# Fitting a nanobody to a Leptospira anti-sigma factor antagonist

A leucine on one of the target's helices offers its hydrophobic side chain to the binder, and our starting nanobody meets it from CDR1, CDR3 and the framework. The target is an anti-sigma factor antagonist from Leptospira. Every structure and every shift in binding discussed here comes from computation, not experiment.

Target sequence: MLIRSEIRENHIVLTVLEDILMDNSRDFHSEFEESMKTGNPEIISFFLGKVKFIDSSGIGIIIKVRNQVREKNGIVNIFGLNKSLNSVFRLSGLDKIVNLYTSEEFLSKYPIFQEFVDQNSK

Starting nanobody: QVQLVESGGGVVQPGRSLRLSCAASGFSIRDNAIGWYRQAPGKQRELVASIATFLGFQNYADSVKGRFTISRDNSKNTMYLQMNSLKPEDTAVYYCATVLVARGVIQVYWGQGTQVTVSS

In silico complex, binder last:
Amino acid sequence: MLIRSEIRENHIVLTVLEDILMDNSRDFHSEFEESMKTGNPEIISFFLGKVKFIDSSGIGIIIKVRNQVREKNGIVNIFGLNKSLNSVFRLSGLDKIVNLYTSEEFLSKYPIFQEFVDQNSK
Amino acid sequence: QVQLVESGGGVVQPGRSLRLSCAASGFSIRDNAIGWYRQAPGKQRELVASIATFLGFQNYADSVKGRFTISRDNSKNTMYLQMNSLKPEDTAVYYCATVLVARGVIQVYWGQGTQVTVSS
């Protein structure tokens, strides 16, 4: 299991449980697609607080997922990045195609996930 | 071996200019995202300017737009930050950074930093 989902209203939070690498990127994408079968979410938020490393395949999967969500007029958010990965995303320009938040910023915008953020902020 | 060496920092009066250099070795600046961060005392390190290679963006922090210019010279494998109209608020250690694939994963590499002090 690479992804754990929680849905509230039209917003799904996907907790990524492992690093996103070439070895698991196809399984990651398959689990993402399975998660999208529940409800009809318009806002898809990836919590990456447990992710330490990403490779080029992982970046590619994020772009692929973003494009799939955008085809359905959805929004892709990413939150909880550590400082190193935040720098990777911002230097690479990924912050221009997905919305990046700290957990505090995410909670400010989406207070319905207060309990989720409280449980995962440790 | 990846190395980033900053130079060109110093003490200057407000309104003056400085040009920072970042000499890179062990990788090509042409093919990789590169940028400048700064860290003022007691504050977190923040992105100042960058050139993102795979998405083609140049970025600037709002506080430096119109005053700072990032550039590179691929033949010298060197990145530059031209800092015009310097303000006391620009006082910080400036670090160059790049994003590389190392041991199969994407990582950020940092230089040692160069001090810029703007004071009257």

Numbering runs sequentially along each chain and follows no antibody scheme. That leucine is target Leu91, contacted by binder Ala33, Tyr37 and Val99. Each mutant is built on the current lead, the best design so far, and compared with it. All mutations are in the binder.

## 1. Phe57Lys

What happens when Phe57Lys replaces an aromatic ring in CDR2 with a positive charge?

Result: The mutation is predicted to weaken binding. Phe57 has no steady target contact, yet with lysine the nanobody can no longer be placed confidently. Repulsion from nearby target Lys96 is one possibility, though the contacts do not establish a cause.

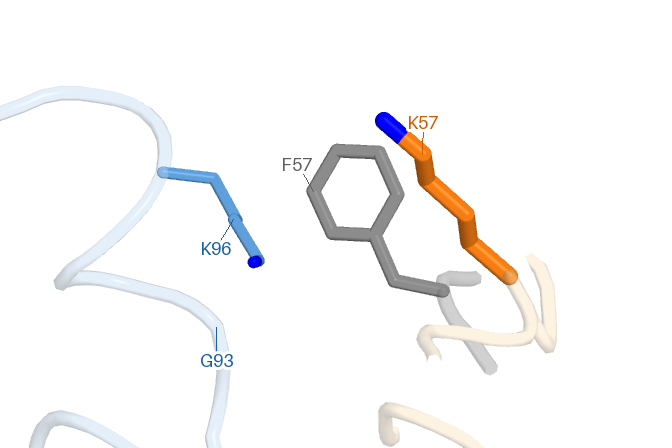
Phe57Lys is shown with the old side chain in gray, the new one in orange, and target Gly93 and Lys96 in blue. These views use one predicted model apiece and draw its polar contacts as dashes; some don't hold up in repeat predictions, and the text doesn't count them.

## 2. Leu55Val

Does it matter if Leu55Val shortens a hydrophobic side chain in the same loop?

Result: Predicted binding is about the same. Neither leucine nor valine touches the target consistently, so there seems little to lose or gain. The starting design remains the current lead.

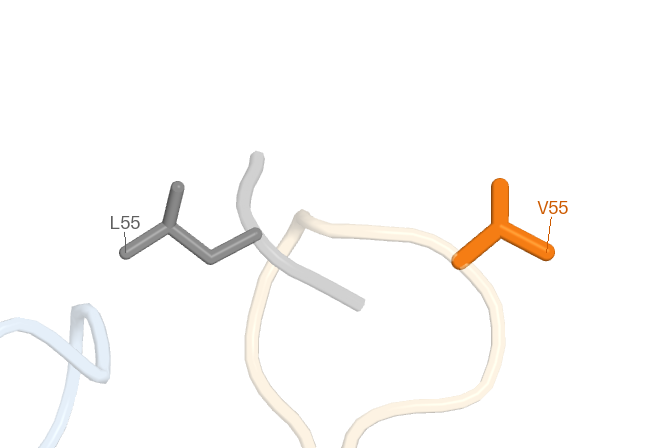
Leu55Val is shown with the old binder laid onto the new pose.

## 3. Gln107Pro

How does CDR3 respond to Gln107Pro?

Result: This mutant comes out behind in the prediction. Gln107 only grazes target Phe53 and Val88, and the proline version has no reliable binding position. Proline restricts the backbone, which may disturb the main-chain hydrogen bond between neighboring binder Ile106 and target Ile54.

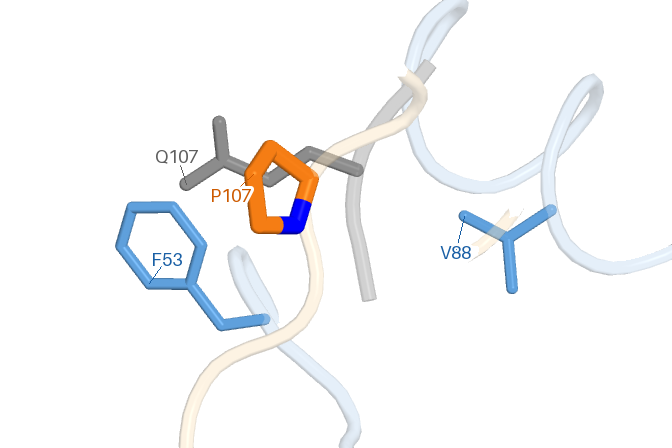
Gln107Pro appears beside target Phe53 and Val88.

## 4. Leu55Gly

What if Leu55Gly removes this CDR2 side chain altogether?

Result: The predicted effect is neutral, and leucine stays. Glycine, like leucine, makes no lasting target contact, although binder Phe54 loses its packing against target Ser92. In this background, neither that contact nor the side chain at 55 appears essential.

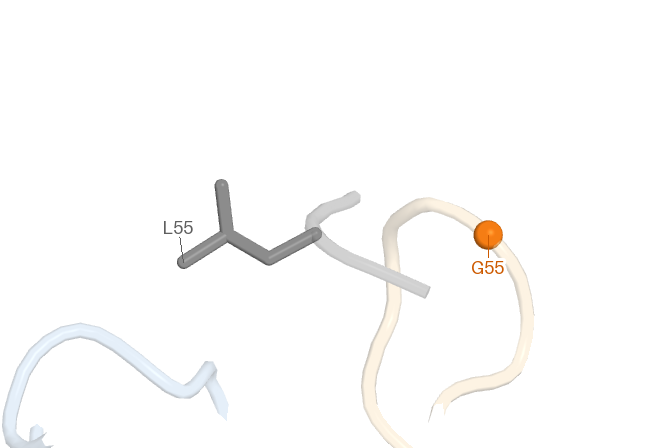
Leu55Gly is viewed with the old binder superimposed on the new pose.

## 5. Ala97Trp

What do you expect from Ala97Trp, which puts the largest side chain at the base of CDR3?

Result: The modelled interface deteriorates. Ala97 lightly touches target Leu91, whereas the tryptophan mutant yields no dependable complex. A plausible reading is that the indole ring takes up room the target leucine needs.

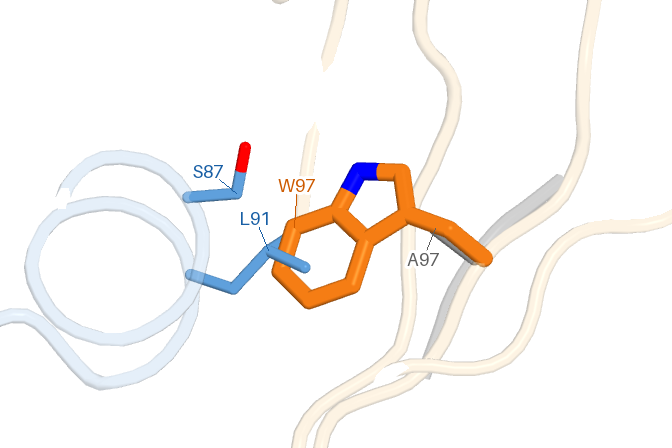
Ala97Trp is laid onto the earlier design's pose, with target Ser87 and Leu91.

## 6. Gly35Tyr

And how does Gly35Tyr fare, adding an aromatic ring to CDR1?

Result: It is expected to reduce affinity. Gly35 just reaches target Leu91, and with tyrosine the binding arrangement becomes uncertain. Having no side chain, glycine probably leaves a hollow for that leucine, which a ring would fill.

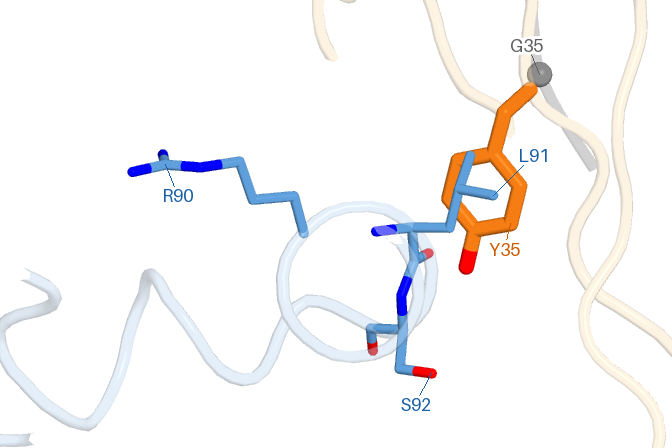
Gly35Tyr is overlaid on the earlier design's pose, near target Arg90, Leu91 and Ser92.

## 7. Gly104Ala

What does one added methyl group, Gly104Ala, do in CDR3?

Result: The prediction hardly moves, so glycine is kept. Both residues brush target Asp55. Binder Ile106 picks up packing against target Ser56, with no evident benefit.

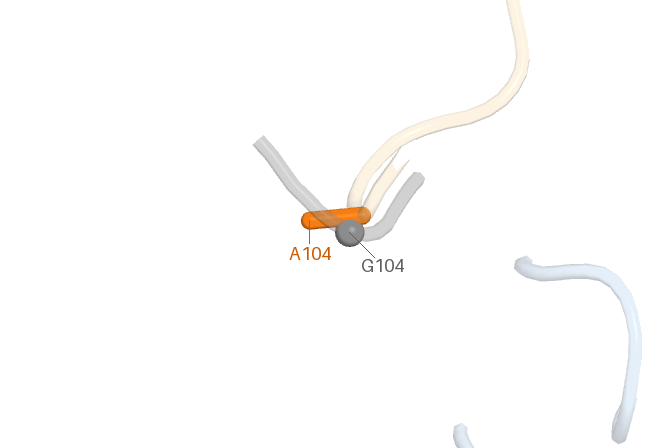
Gly104Ala is seen in close-up.

## 8. Ile106Leu

Ile106Leu exchanges a CDR3 residue for its isomer. Which way, if any, does the prediction move?

Result: The mutation is predicted to strengthen binding greatly, and this mutant becomes the current lead. Both residues form a main-chain hydrogen bond with target Ile54 and rest against target Ile54, Asp55, Ile59 and Val88. The unchanged partners do not explain the gain. Moving the branch one carbon farther from the backbone may let the side chain fit this largely hydrophobic patch more comfortably.

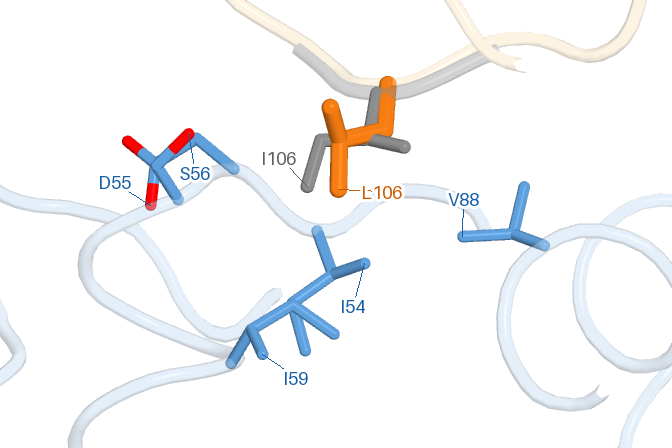
Ile106Leu sits among target Ile54, Asp55, Ser56, Ile59 and Val88.

## 9. Ala52Ser

What follows when Ala52Ser adds a hydroxyl group in CDR2?

Result: The mutant comes out level in the prediction and is not carried forward. In the current lead, Ala52 skims target Leu91, Ser92 and Gly93, and serine does likewise. The hydroxyl seems to fit, but it gains no hydrogen bond to the target.

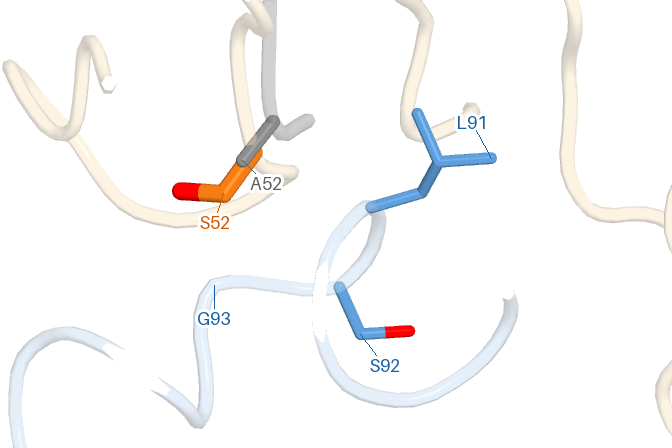
Ala52Ser is drawn with target Leu91, Ser92 and Gly93.

## 10. Ala52Leu and Ala97Ile

Suppose two alanines grow together, Ala52Leu in CDR2 and Ala97Ile in CDR3. What then?

Result: The predicted effect is strongly negative. Both alanines make glancing contact with target Leu91, and Ala52 also with Ser92 and Gly93. The double mutant cannot be positioned with confidence. Crowding around Leu91 is a reasonable inference, but neither mutation can be blamed individually.

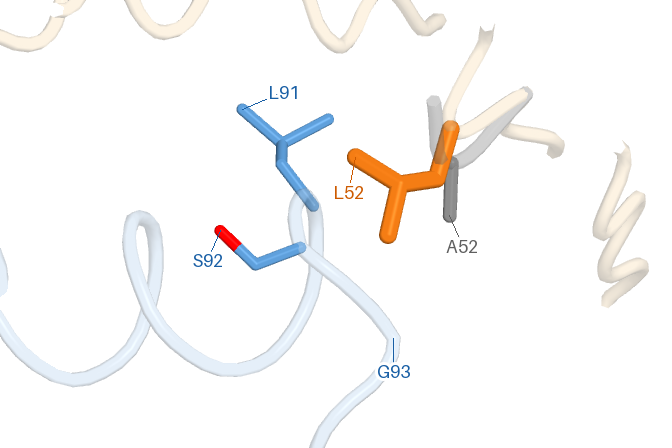
Ala52Leu is laid onto the earlier design's pose, beside target Leu91, Ser92 and Gly93.

## 11. Gly104Tyr

How does Gly104Tyr, a ring where CDR3 has no side chain, compare with the current lead?

Result: It is predicted to weaken binding. Tyrosine touches target Asp55 as faintly as glycine does, so the contacts offer no explanation. Since alanine is tolerated here, bulk seems a likelier problem than the loss of glycine's flexibility.

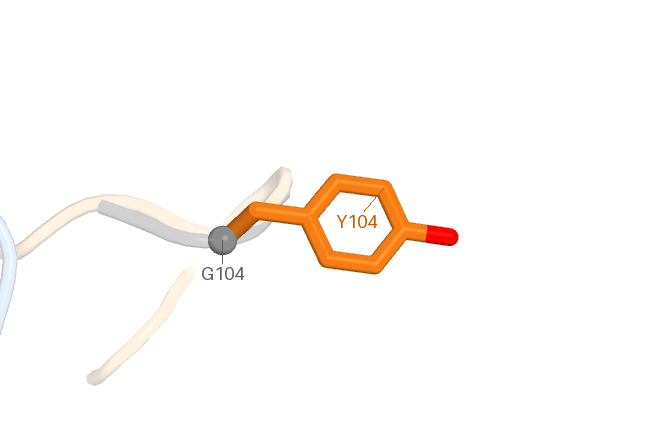
The close-up shows Gly104Tyr.

## 12. Ile34Val

What comes of trimming one carbon from CDR1 with Ile34Val?

Result: Expected affinity is essentially unchanged, and isoleucine stays. Either residue makes only marginal contact with target Leu91. Binder Asn59 gains a hydrogen bond to target Asp95, but such bonds can add little when they replace bonds to water.

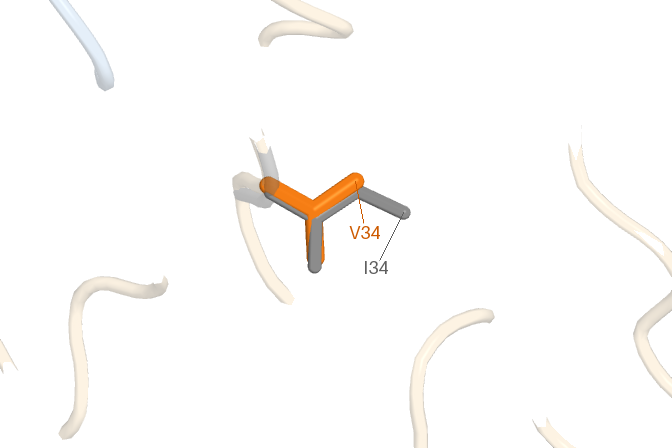
Ile34Val is shown at close range.

## 13. Val101Thr

Val101Thr keeps the shape of a CDR3 side chain while making it polar. What is your guess?

Result: The modelled interface improves, and Thr101 joins Leu106 in the current lead. Valine has no persistent target contact, while threonine lightly meets target Ser56, where a hydroxyl may suit the polar surroundings. Elsewhere, binder Leu47 and Ser50 settle against target Leu91, and Ser50 forms a hydrogen bond to its backbone. Which of these changes matters is uncertain.

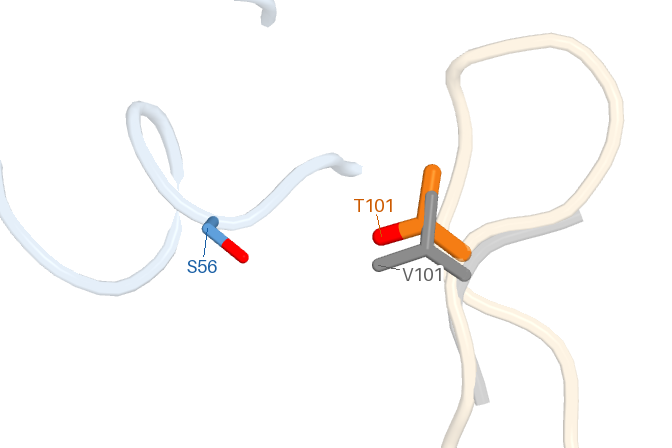
Val101Thr appears next to target Ser56.

## 14. Ile29Val

What is the effect of Ile29Val, another shortening in CDR1?

Result: Modelled binding holds roughly steady, and the current lead is unchanged. Neither residue engages the target consistently. The contacts of binder Leu47 and Ser50 with target Leu91 disappear at no apparent cost, suggesting that they are not the main source of threonine's advantage.

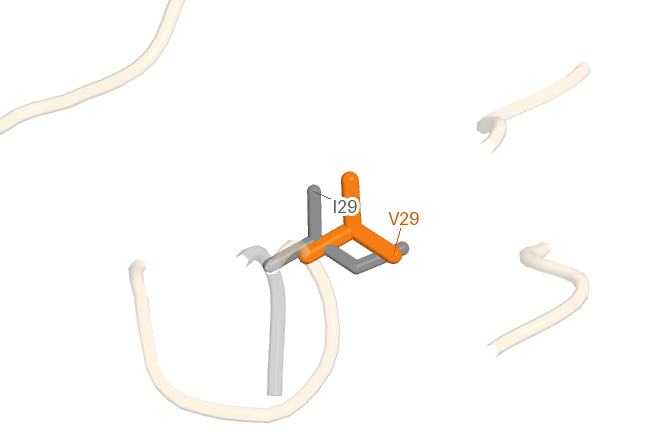
The view centers on Ile29Val.

## 15. Ile29Val and Gln58Ile

What if Ile29Val is paired with Gln58Ile, a polar-to-hydrophobic swap in CDR2?

Result: The pair comes out ahead in the prediction, and both mutations enter the current lead. Neither position holds a steady target contact before or after. Binder Phe57, however, now lies against target Ile97, while Leu47 and Ser50 again lose their contacts with target Leu91. Because Ile29Val alone is neutral, Gln58Ile appears to make the difference, at least alongside Val29, perhaps by repositioning the adjacent Phe57.

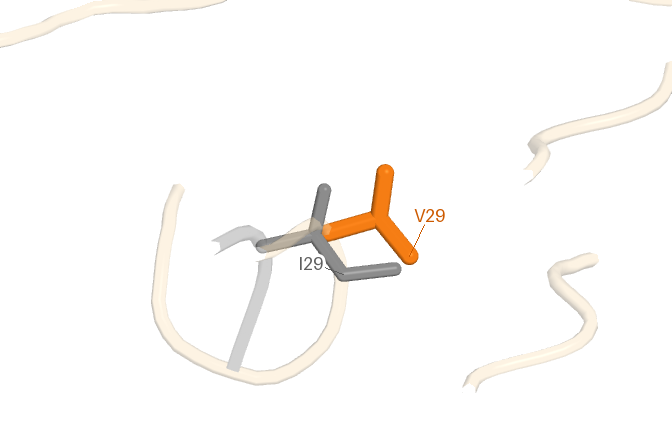
Ile29Val is shown within the double mutant.

## 16. Phe57His

How does Phe57His, giving CDR2 a smaller and more polar ring, affect things?

Result: The mutation is expected to reduce affinity, so phenylalanine stays. Phe57 now nestles against target Gly93, Lys96 and Ile97, and histidine maintains none of these contacts. Binder Leu55 also loses its packing with target Ile63. Together with the lysine mutant, this suggests that position 57 prefers a nonpolar side chain.

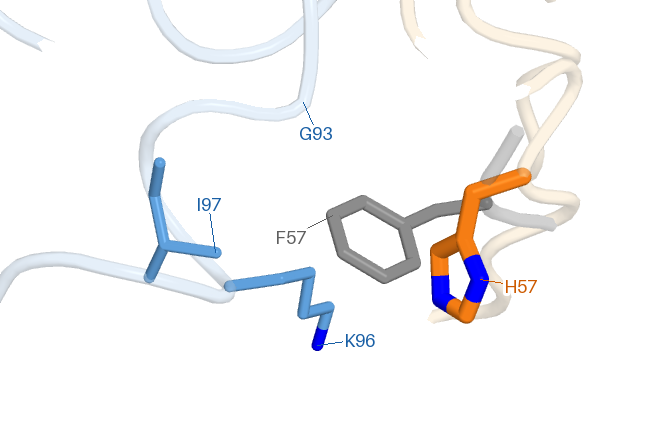
Phe57His is drawn with target Gly93, Lys96 and Ile97.

## What does this target want from a binder?

The best design carries Ile29Val, Gln58Ile, Val101Thr and Ile106Leu. It comes out far ahead of the start in the prediction, and its interface is modelled with confidence.

Final nanobody: QVQLVESGGGVVQPGRSLRLSCAASGFSVRDNAIGWYRQAPGKQRELVASIATFLGFINYADSVKGRFTISRDNSKNTMYLQMNSLKPEDTAVYYCATVLTARGVLQVYWGQGTQVTVSS

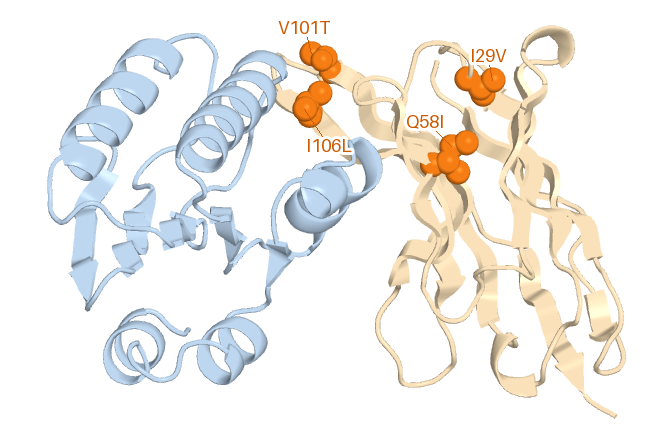
The whole final complex shows the target in pale blue and the binder in pale orange, with side chains that differ from the start as orange spheres.

The predictions favor a mostly hydrophobic interface. In CDR3, they prefer leucine to isoleucine at 106, with its side chain against target Ile59 and Val88 and its backbone bonded to target Ile54. Binder Val105 covers target Phe53, while binder Ala33, Tyr37, Val99 and Val108 surround target Leu91. At 101, threonine is favored over valine.

In CDR2, they favor phenylalanine at 57, facing target Gly93, Lys96 and Ile97, with isoleucine beside it at 58, a choice tested only together with Val29. Binder Phe54 and Leu55 meet target Ile63 in the final model, although the Leu55 side chain appears dispensable in the starting design.

The predictions argue against lysine or histidine at 57, proline at 107 and tyrosine at 104. Near target Leu91, they disfavor large rings at binder positions 35 and 97, as well as the joint enlargement of 52 and 97. Small side chains fare best at these positions, probably because they leave room for the target's leucine.